Q: What chemical problem does this site pose for a binder?

A: The target, a vertebrate protein containing the C-terminal domain of large ribosomal subunit protein bL12, presents a mostly helical surface where lysines surround a small hydrophobic patch. A nanobody has to cover that patch while accommodating the positive charges and the exposed backbone nearby. Every structure and outcome here is a model's prediction, untested by experiment.

Q: These are the starting sequences, numbered sequentially along each chain rather than by an antibody scheme.

Target: MLNIPDMGMLQMAGASTRPAEGAAEADDEDVPLKLEKTHFTVRLTEIKGSDKVKLIKEVKACIPGINLVQAKKLVESLPQEIKANVVKEEAETLKASLEAAGGGVVVD

Nanobody: QVQLVESGGGLVQPRGSLRLSCAASGFTVSKALMSWYRQAPGKEREMVSTISPDGDEINYSDSVKGRFTISRDNAKNTVYLHMNSLKPEDTAVYYCNALKGNRDPWGQGTQVTVSS

Co-folded model of the target and the binder:
């Protein structure tokens, strides 16, 4: 009987609490270099492609409220932060779109 | 050969108007990001206005917004900068720039002088 179906919790009883399903994915790295970040910063670091206009338009699409003049200036003065404090899925989406447009991207 | 030739600069009185032209050869202006820049003596070159390749987006620097208008004539393969309400601080050499692919040619510039 497995029992404590909802209570397998609980060696961690006093300490920090992990998700109730037993935290399997964090079992070997209490606080290792593999600590899971929840929010990331996406930076454009270089121009890798042959079409700067494509990259400029993608940067404009990625940053709310900037115009084409600002996006061109940004691409011409790399490295630059594109977006900060975004969740992993959004960071990877931004990275993929900027890389498809010919940018070199770092997520940290 | 890709080339940009600016014209229409000159001496003008304050509050006057001028229209600059940028004639392109060797590429189609509607396929490039076209920009006007200017450089006053002793200052860094600054972007004045930009028009996107498809014409969907036109932007101006804050210093010229409301006074300058960029436009494009695809039949003549030419980009214009219509400058109104000119001020002495608009005095500069005005440059046309195109960005297509990774090529970004510049014109030789045209002098605009607004007398005081």

Each substitution is made in the nanobody and compared with the baseline, the best design so far. What does Thr50Gln do in CDR2, where threonine packs against the target's Val69?

A: Predicted affinity rises sharply, and this becomes the baseline. Glutamine packs against both Leu68 and Val69 and hydrogen-bonds to the Val69 backbone. Its longer reach and polar tip probably explain the gain, which comes even though the nanobody's Asn97 loses a hydrogen bond to the target's Lys72.

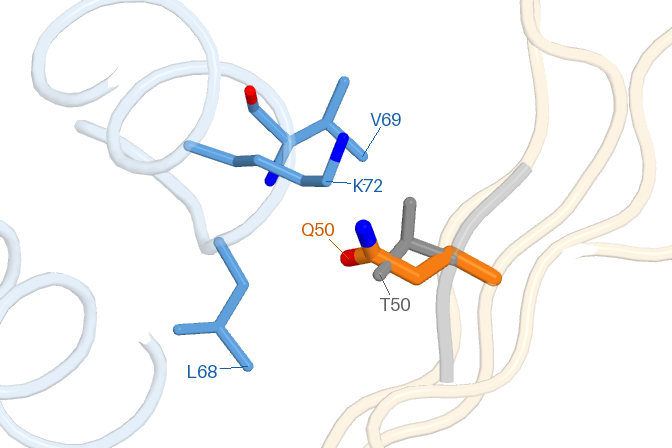
Thr50Gln beside target Leu68, Val69 and Lys72, with the old side chain gray, the new one orange and target residues blue. Throughout, dashed lines are the polar contacts of just the one model drawn; the text counts only contacts that most of the models share.

Q: Glu57 in CDR2 lies against the target's Lys60, Asn67 and Leu68, forming a salt bridge with Lys60 and a hydrogen bond to the Leu68 backbone. How does Glu57Trp fare?

A: It is strongly disfavored by the calculation. No reliable binding arrangement emerges, so there are no new contacts to interpret. Tryptophan cannot form the salt bridge, and its bulk may be hard to fit.

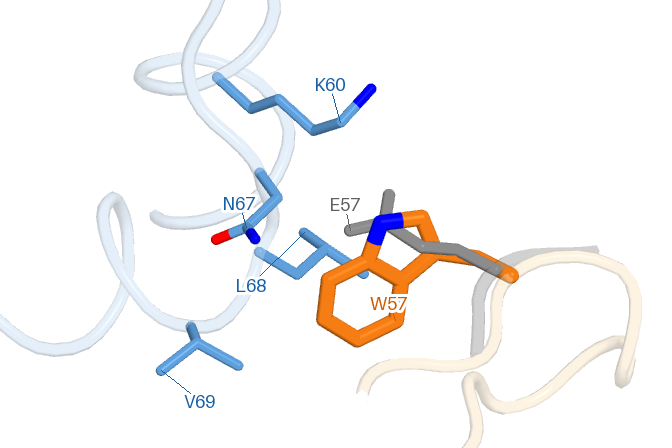
Glu57Trp overlaid on the baseline pose, with target Lys60, Asn67, Leu68 and Val69.

Q: In CDR3, Leu99 rests against the target's Lys52 and Val53. What about Leu99Asp?

A: Predicted affinity falls steeply, and the model cannot place the nanobody with confidence. An acid near a lysine may look attractive, but leucine probably supplies a nonpolar fit against the valine and the lysine's hydrocarbon stem, which a short carboxylate cannot reproduce.

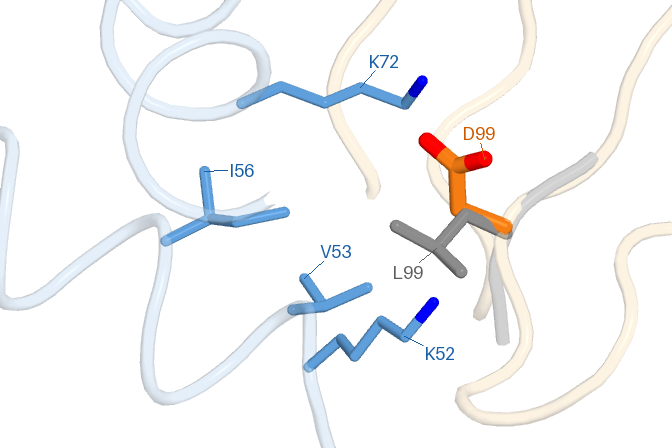
Leu99Asp overlaid on the baseline pose, with target Lys52, Val53, Ile56 and Lys72.

Q: What happens with Glu57Gln, at the glutamate that pairs with the target's Lys60?

A: It comes out far behind in the prediction, with the docking left uncertain. Glutamine keeps nearly the same shape and can still form hydrogen bonds, so the loss points to the negative charge as the important feature.

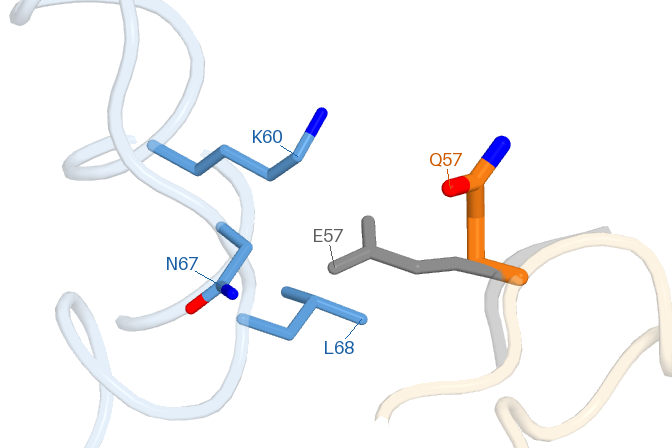
Glu57Gln overlaid on the baseline pose, with target Lys60, Asn67 and Leu68.

Q: And Leu99Phe, at the leucine touching target Lys52 and Val53?

A: Predicted affinity decreases greatly, and no dependable complex forms. Together with the aspartate result, this suggests that the position needs a particular nonpolar shape, which a broad, rigid ring does not match.

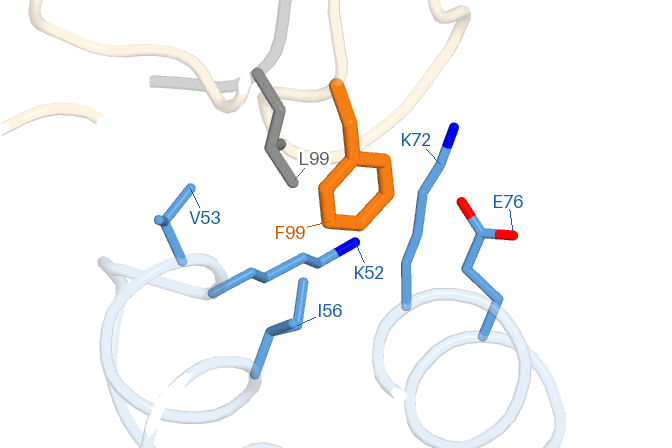
Leu99Phe near target Lys52, Val53, Ile56, Lys72 and Glu76.

Q: Gln50 contacts the target's Leu68 and Val69, including the Val69 backbone. How does Gln50Arg compare?

A: The calculation disfavors it heavily and settles on no clear pose. Arginine is longer and would bring positive charge near the target's Lys72, so crowding and repulsion are both plausible.

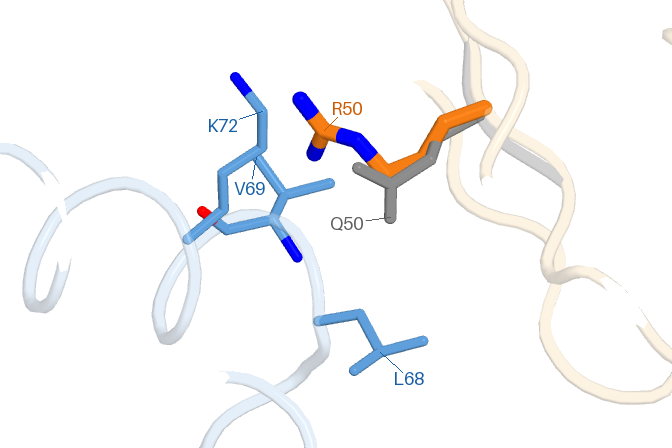
Gln50Arg overlaid on the baseline pose, with target Leu68, Val69 and Lys72.

Q: The next step is Glu57Ile, where glutamate meets target Lys60, Asn67 and Leu68. What is the result?

A: Predicted affinity falls a long way, and the binding geometry is unresolved. Isoleucine could in principle pack against Leu68, but like tryptophan and glutamine it lacks the charge that Lys60 appears to require.

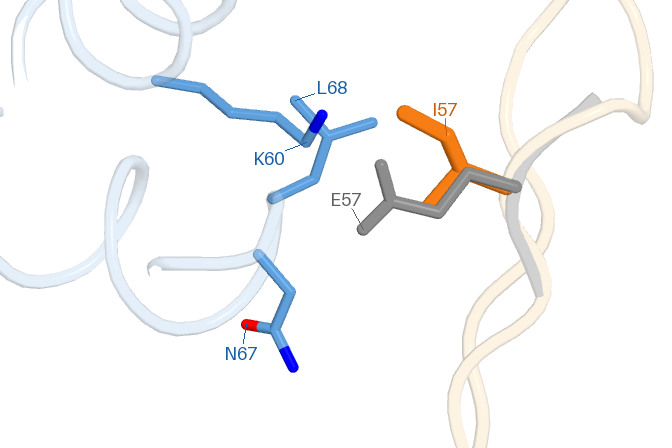
Glu57Ile overlaid on the baseline pose, with target Lys60, Asn67 and Leu68.

Q: Gly101 in CDR3 makes a backbone-to-backbone hydrogen bond with the target's Lys52. What does Gly101Ser do?

A: Serine comes out well behind in the prediction, by a large margin and without a trustworthy pose. It has the same backbone groups, so the lost contact alone is no explanation. The loop may need a conformation, or a closeness of approach, that only glycine allows.

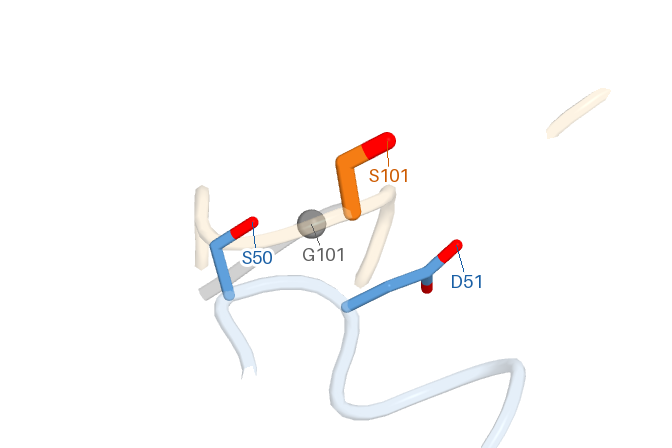
Gly101Ser near target Ser50 and Asp51.

Q: Pro53 in CDR2 only grazes the target's Val53 and Lys57. How about Pro53Trp?

A: Predicted affinity decreases. Tryptophan does pack against Val53, Lys57 and Leu68, and the nanobody's Leu99 gains contact with the target's Lys72. These contacts do not explain the decline, a reminder that touching more surface need not improve a design.

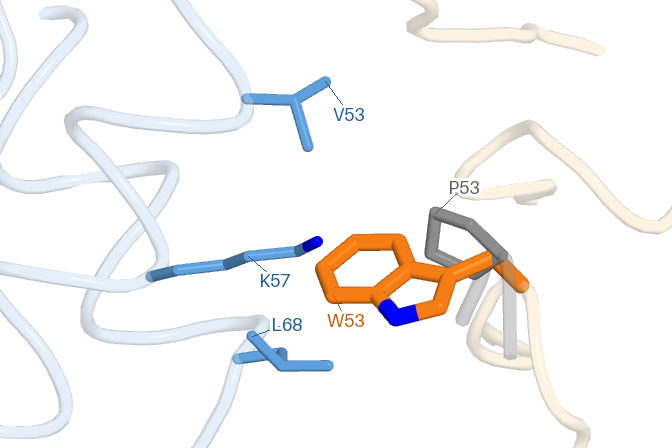
Pro53Trp near target Val53, Lys57 and Leu68.

Q: What follows from Gln50Tyr, replacing the glutamine that lies on target Leu68 and Val69?

A: It is strongly disfavored by the calculation, which finds no convincing placement. With threonine, arginine and tyrosine all trailing glutamine, this spot seems to suit a neutral, flexible side chain of medium length.

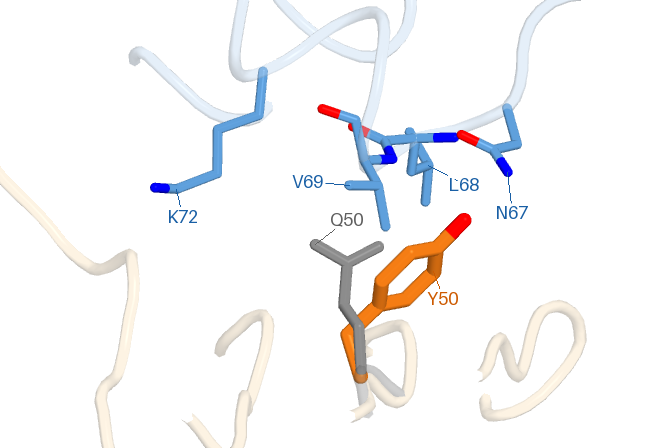
Gln50Tyr overlaid on the baseline pose, with target Asn67, Leu68, Val69 and Lys72.

Q: Asn102 in CDR3 hydrogen-bonds to the backbone of target Gly49 and Lys52. It also packs against Ser50 and bonds to it backbone to backbone. What about Asn102Leu?

A: Predicted affinity falls sharply, leaving the pose in doubt. Leucine is similar in size but has no amide, so it would probably cover polar backbone groups without satisfying them.

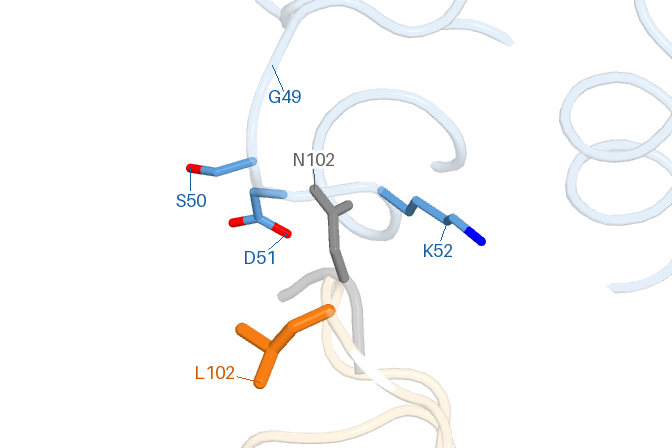
Asn102Leu overlaid on the baseline pose, with target Gly49, Ser50, Asp51 and Lys52.

Q: How does Pro53Asp fare, given proline's light contact with target Val53 and Lys57?

A: It comes out ahead in the prediction and becomes the baseline, alongside Gln50. Aspartate forms a salt bridge with Lys57, which also pairs with the nanobody's Asp54. Complementary charge appears more useful here than tryptophan's added bulk.

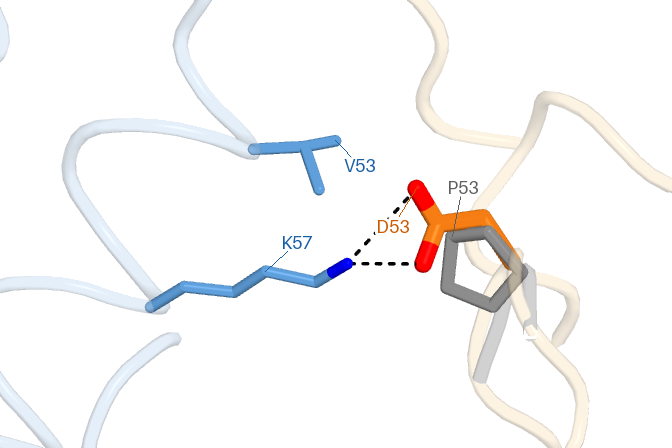
Pro53Asp near target Val53 and Lys57.

Q: Asn59 in CDR2 hydrogen-bonds to the target's Asn67 and packs against it and Val69. What does Asn59Ile give?

A: Predicted affinity decreases steeply, with no well-defined complex. Isoleucine might suit the valine, but it cannot keep the hydrogen bond, which likely helps position this edge of the nanobody.

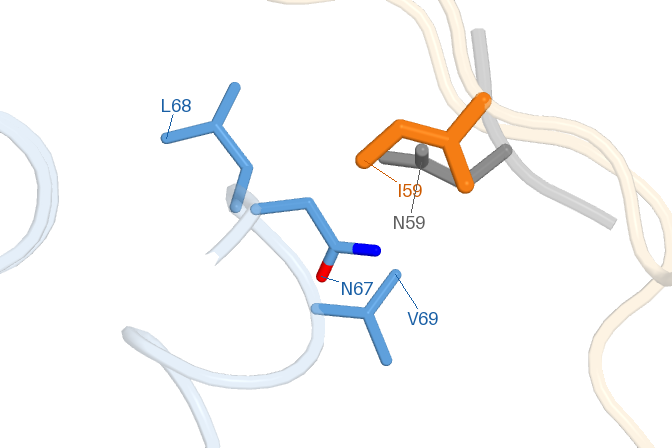
Asn59Ile near target Asn67, Leu68 and Val69.

Q: The nanobody's Ser52, also in CDR2, just brushes the target's Leu68. And Ser52Thr?

A: It lands far behind in the prediction, and its placement is unreliable. So faint a contact hardly accounts for that. The added methyl group may crowd the interface or disturb the loop carrying the acidic residues.

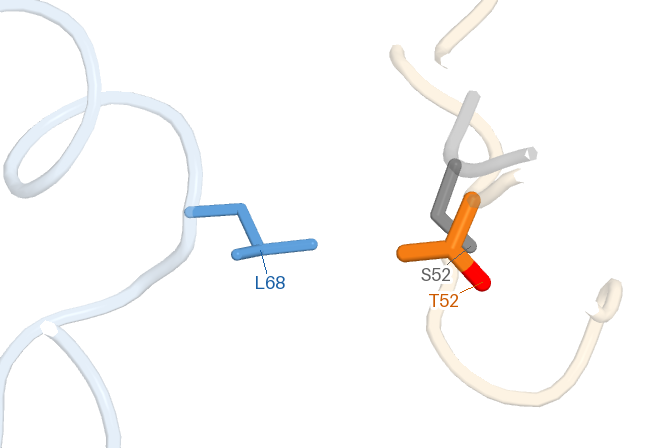
Ser52Thr near target Leu68.

Q: Asp53 has its salt bridge with the target's Lys57. What happens with Asp53Gly?

A: Predicted affinity falls greatly, and the model finds no secure pose. Glycine removes the salt bridge, but the earlier proline docked without one, so extra loop flexibility may also contribute.

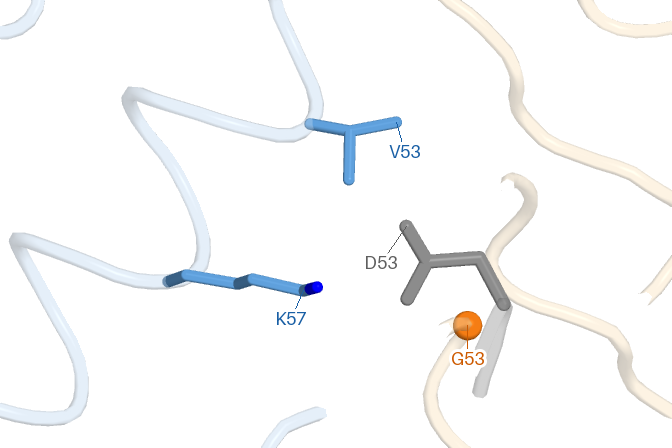
Asp53Gly near target Val53 and Lys57.

Q: Asp104 in CDR3 sits close to a like charge, the target's Glu76. How does Asp104Glu compare?

A: Predicted affinity increases, and Glu104 joins Gln50 and Asp53 in the baseline. The side chain remains near Glu76 but now forms a salt bridge with the target's Lys72. One extra methylene apparently brings the same charge within reach of a partner.

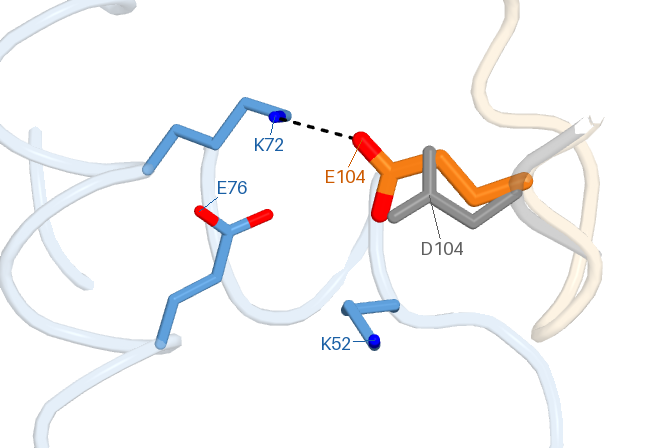
Asp104Glu near target Lys52, Lys72 and Glu76.

Q: Leu33 in CDR1 makes glancing contact with target Val53, Leu68 and Lys72. What does Leu33Arg do?

A: The calculation disfavors it by a wide margin and yields no credible docking. Arginine would put a long, positive side chain between hydrophobic residues and a lysine, probably a poor match for both.

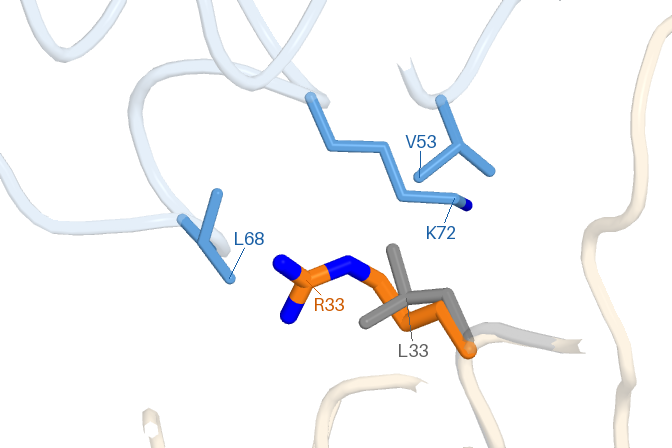
Leu33Arg overlaid on the baseline pose, with target Val53, Leu68 and Lys72.

Q: What about Asn102Gly, at the asparagine that bonds to the backbone of target Gly49, Ser50 and Lys52?

A: It comes out behind in the prediction. The backbone-to-backbone bond with Ser50 survives, but the bonds to Gly49 and Lys52 and the packing on Ser50 disappear. Both replacements suggest that the amide matters, and glycine may cost less than leucine because it puts nothing nonpolar in the way.

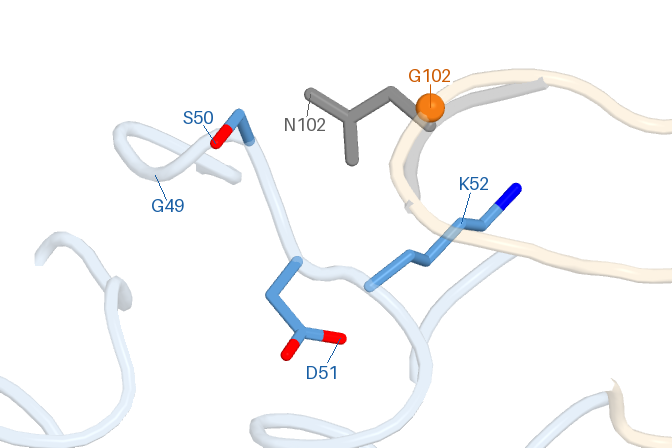
Asn102Gly near target Gly49, Ser50, Asp51 and Lys52.

Q: Which design is best overall?

A: The one carrying Thr50Gln/Pro53Asp/Asp104Glu. It comes out far ahead of the start in the prediction, although confidence in its modelled interface is only moderate. Gln50 still packs against target Leu68 and Val69 in this model, but its hydrogen bond to the Val69 backbone is no longer seen, so that detail is uncertain.

Final nanobody: QVQLVESGGGLVQPRGSLRLSCAASGFTVSKALMSWYRQAPGKEREMVSQISDDGDEINYSDSVKGRFTISRDNAKNTVYLHMNSLKPEDTAVYYCNALKGNREPWGQGTQVTVSS

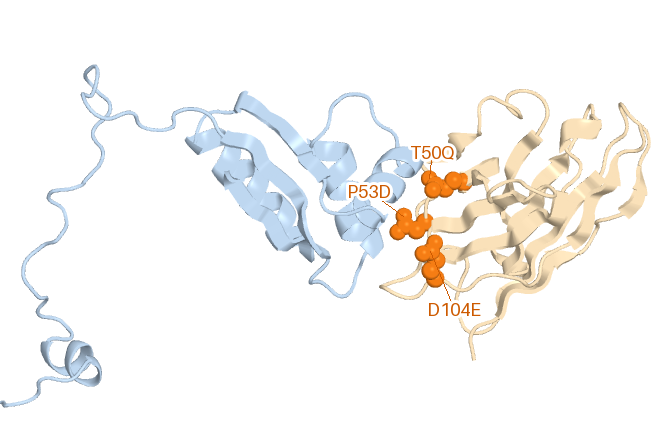
The whole final complex, with the target pale blue, the nanobody pale orange and side chains that differ from the start as orange spheres.

Q: What does this target want from a binder?

A: The predictions favor acids that reach its lysines: the nanobody's Asp53 and Asp54 at Lys57, Glu57 at Lys60, and Glu104 at Lys72, which also hydrogen-bonds to framework Tyr37. Over the target's hydrophobic patch they favor side chains of moderate size, with Gln50 on Leu68 and Val69 and Leu99 on Val53 and the neighboring Lys52. Framework Met47 also covers Val69, though no step varies it.

At the polar edges, they favor Asn59 for the target's Asn67, and Gly101 and Asn102 for the target backbone from Gly49 to Lys52. They disfavor aromatic rings at nanobody positions 50, 53, 57 and 99, arginine at 33 or 50, and nonpolar replacements for either asparagine. They also argue against removing the charge at 57, adding one at 99, putting glycine at 53, or enlarging the nanobody's Ser52 or Gly101 even slightly.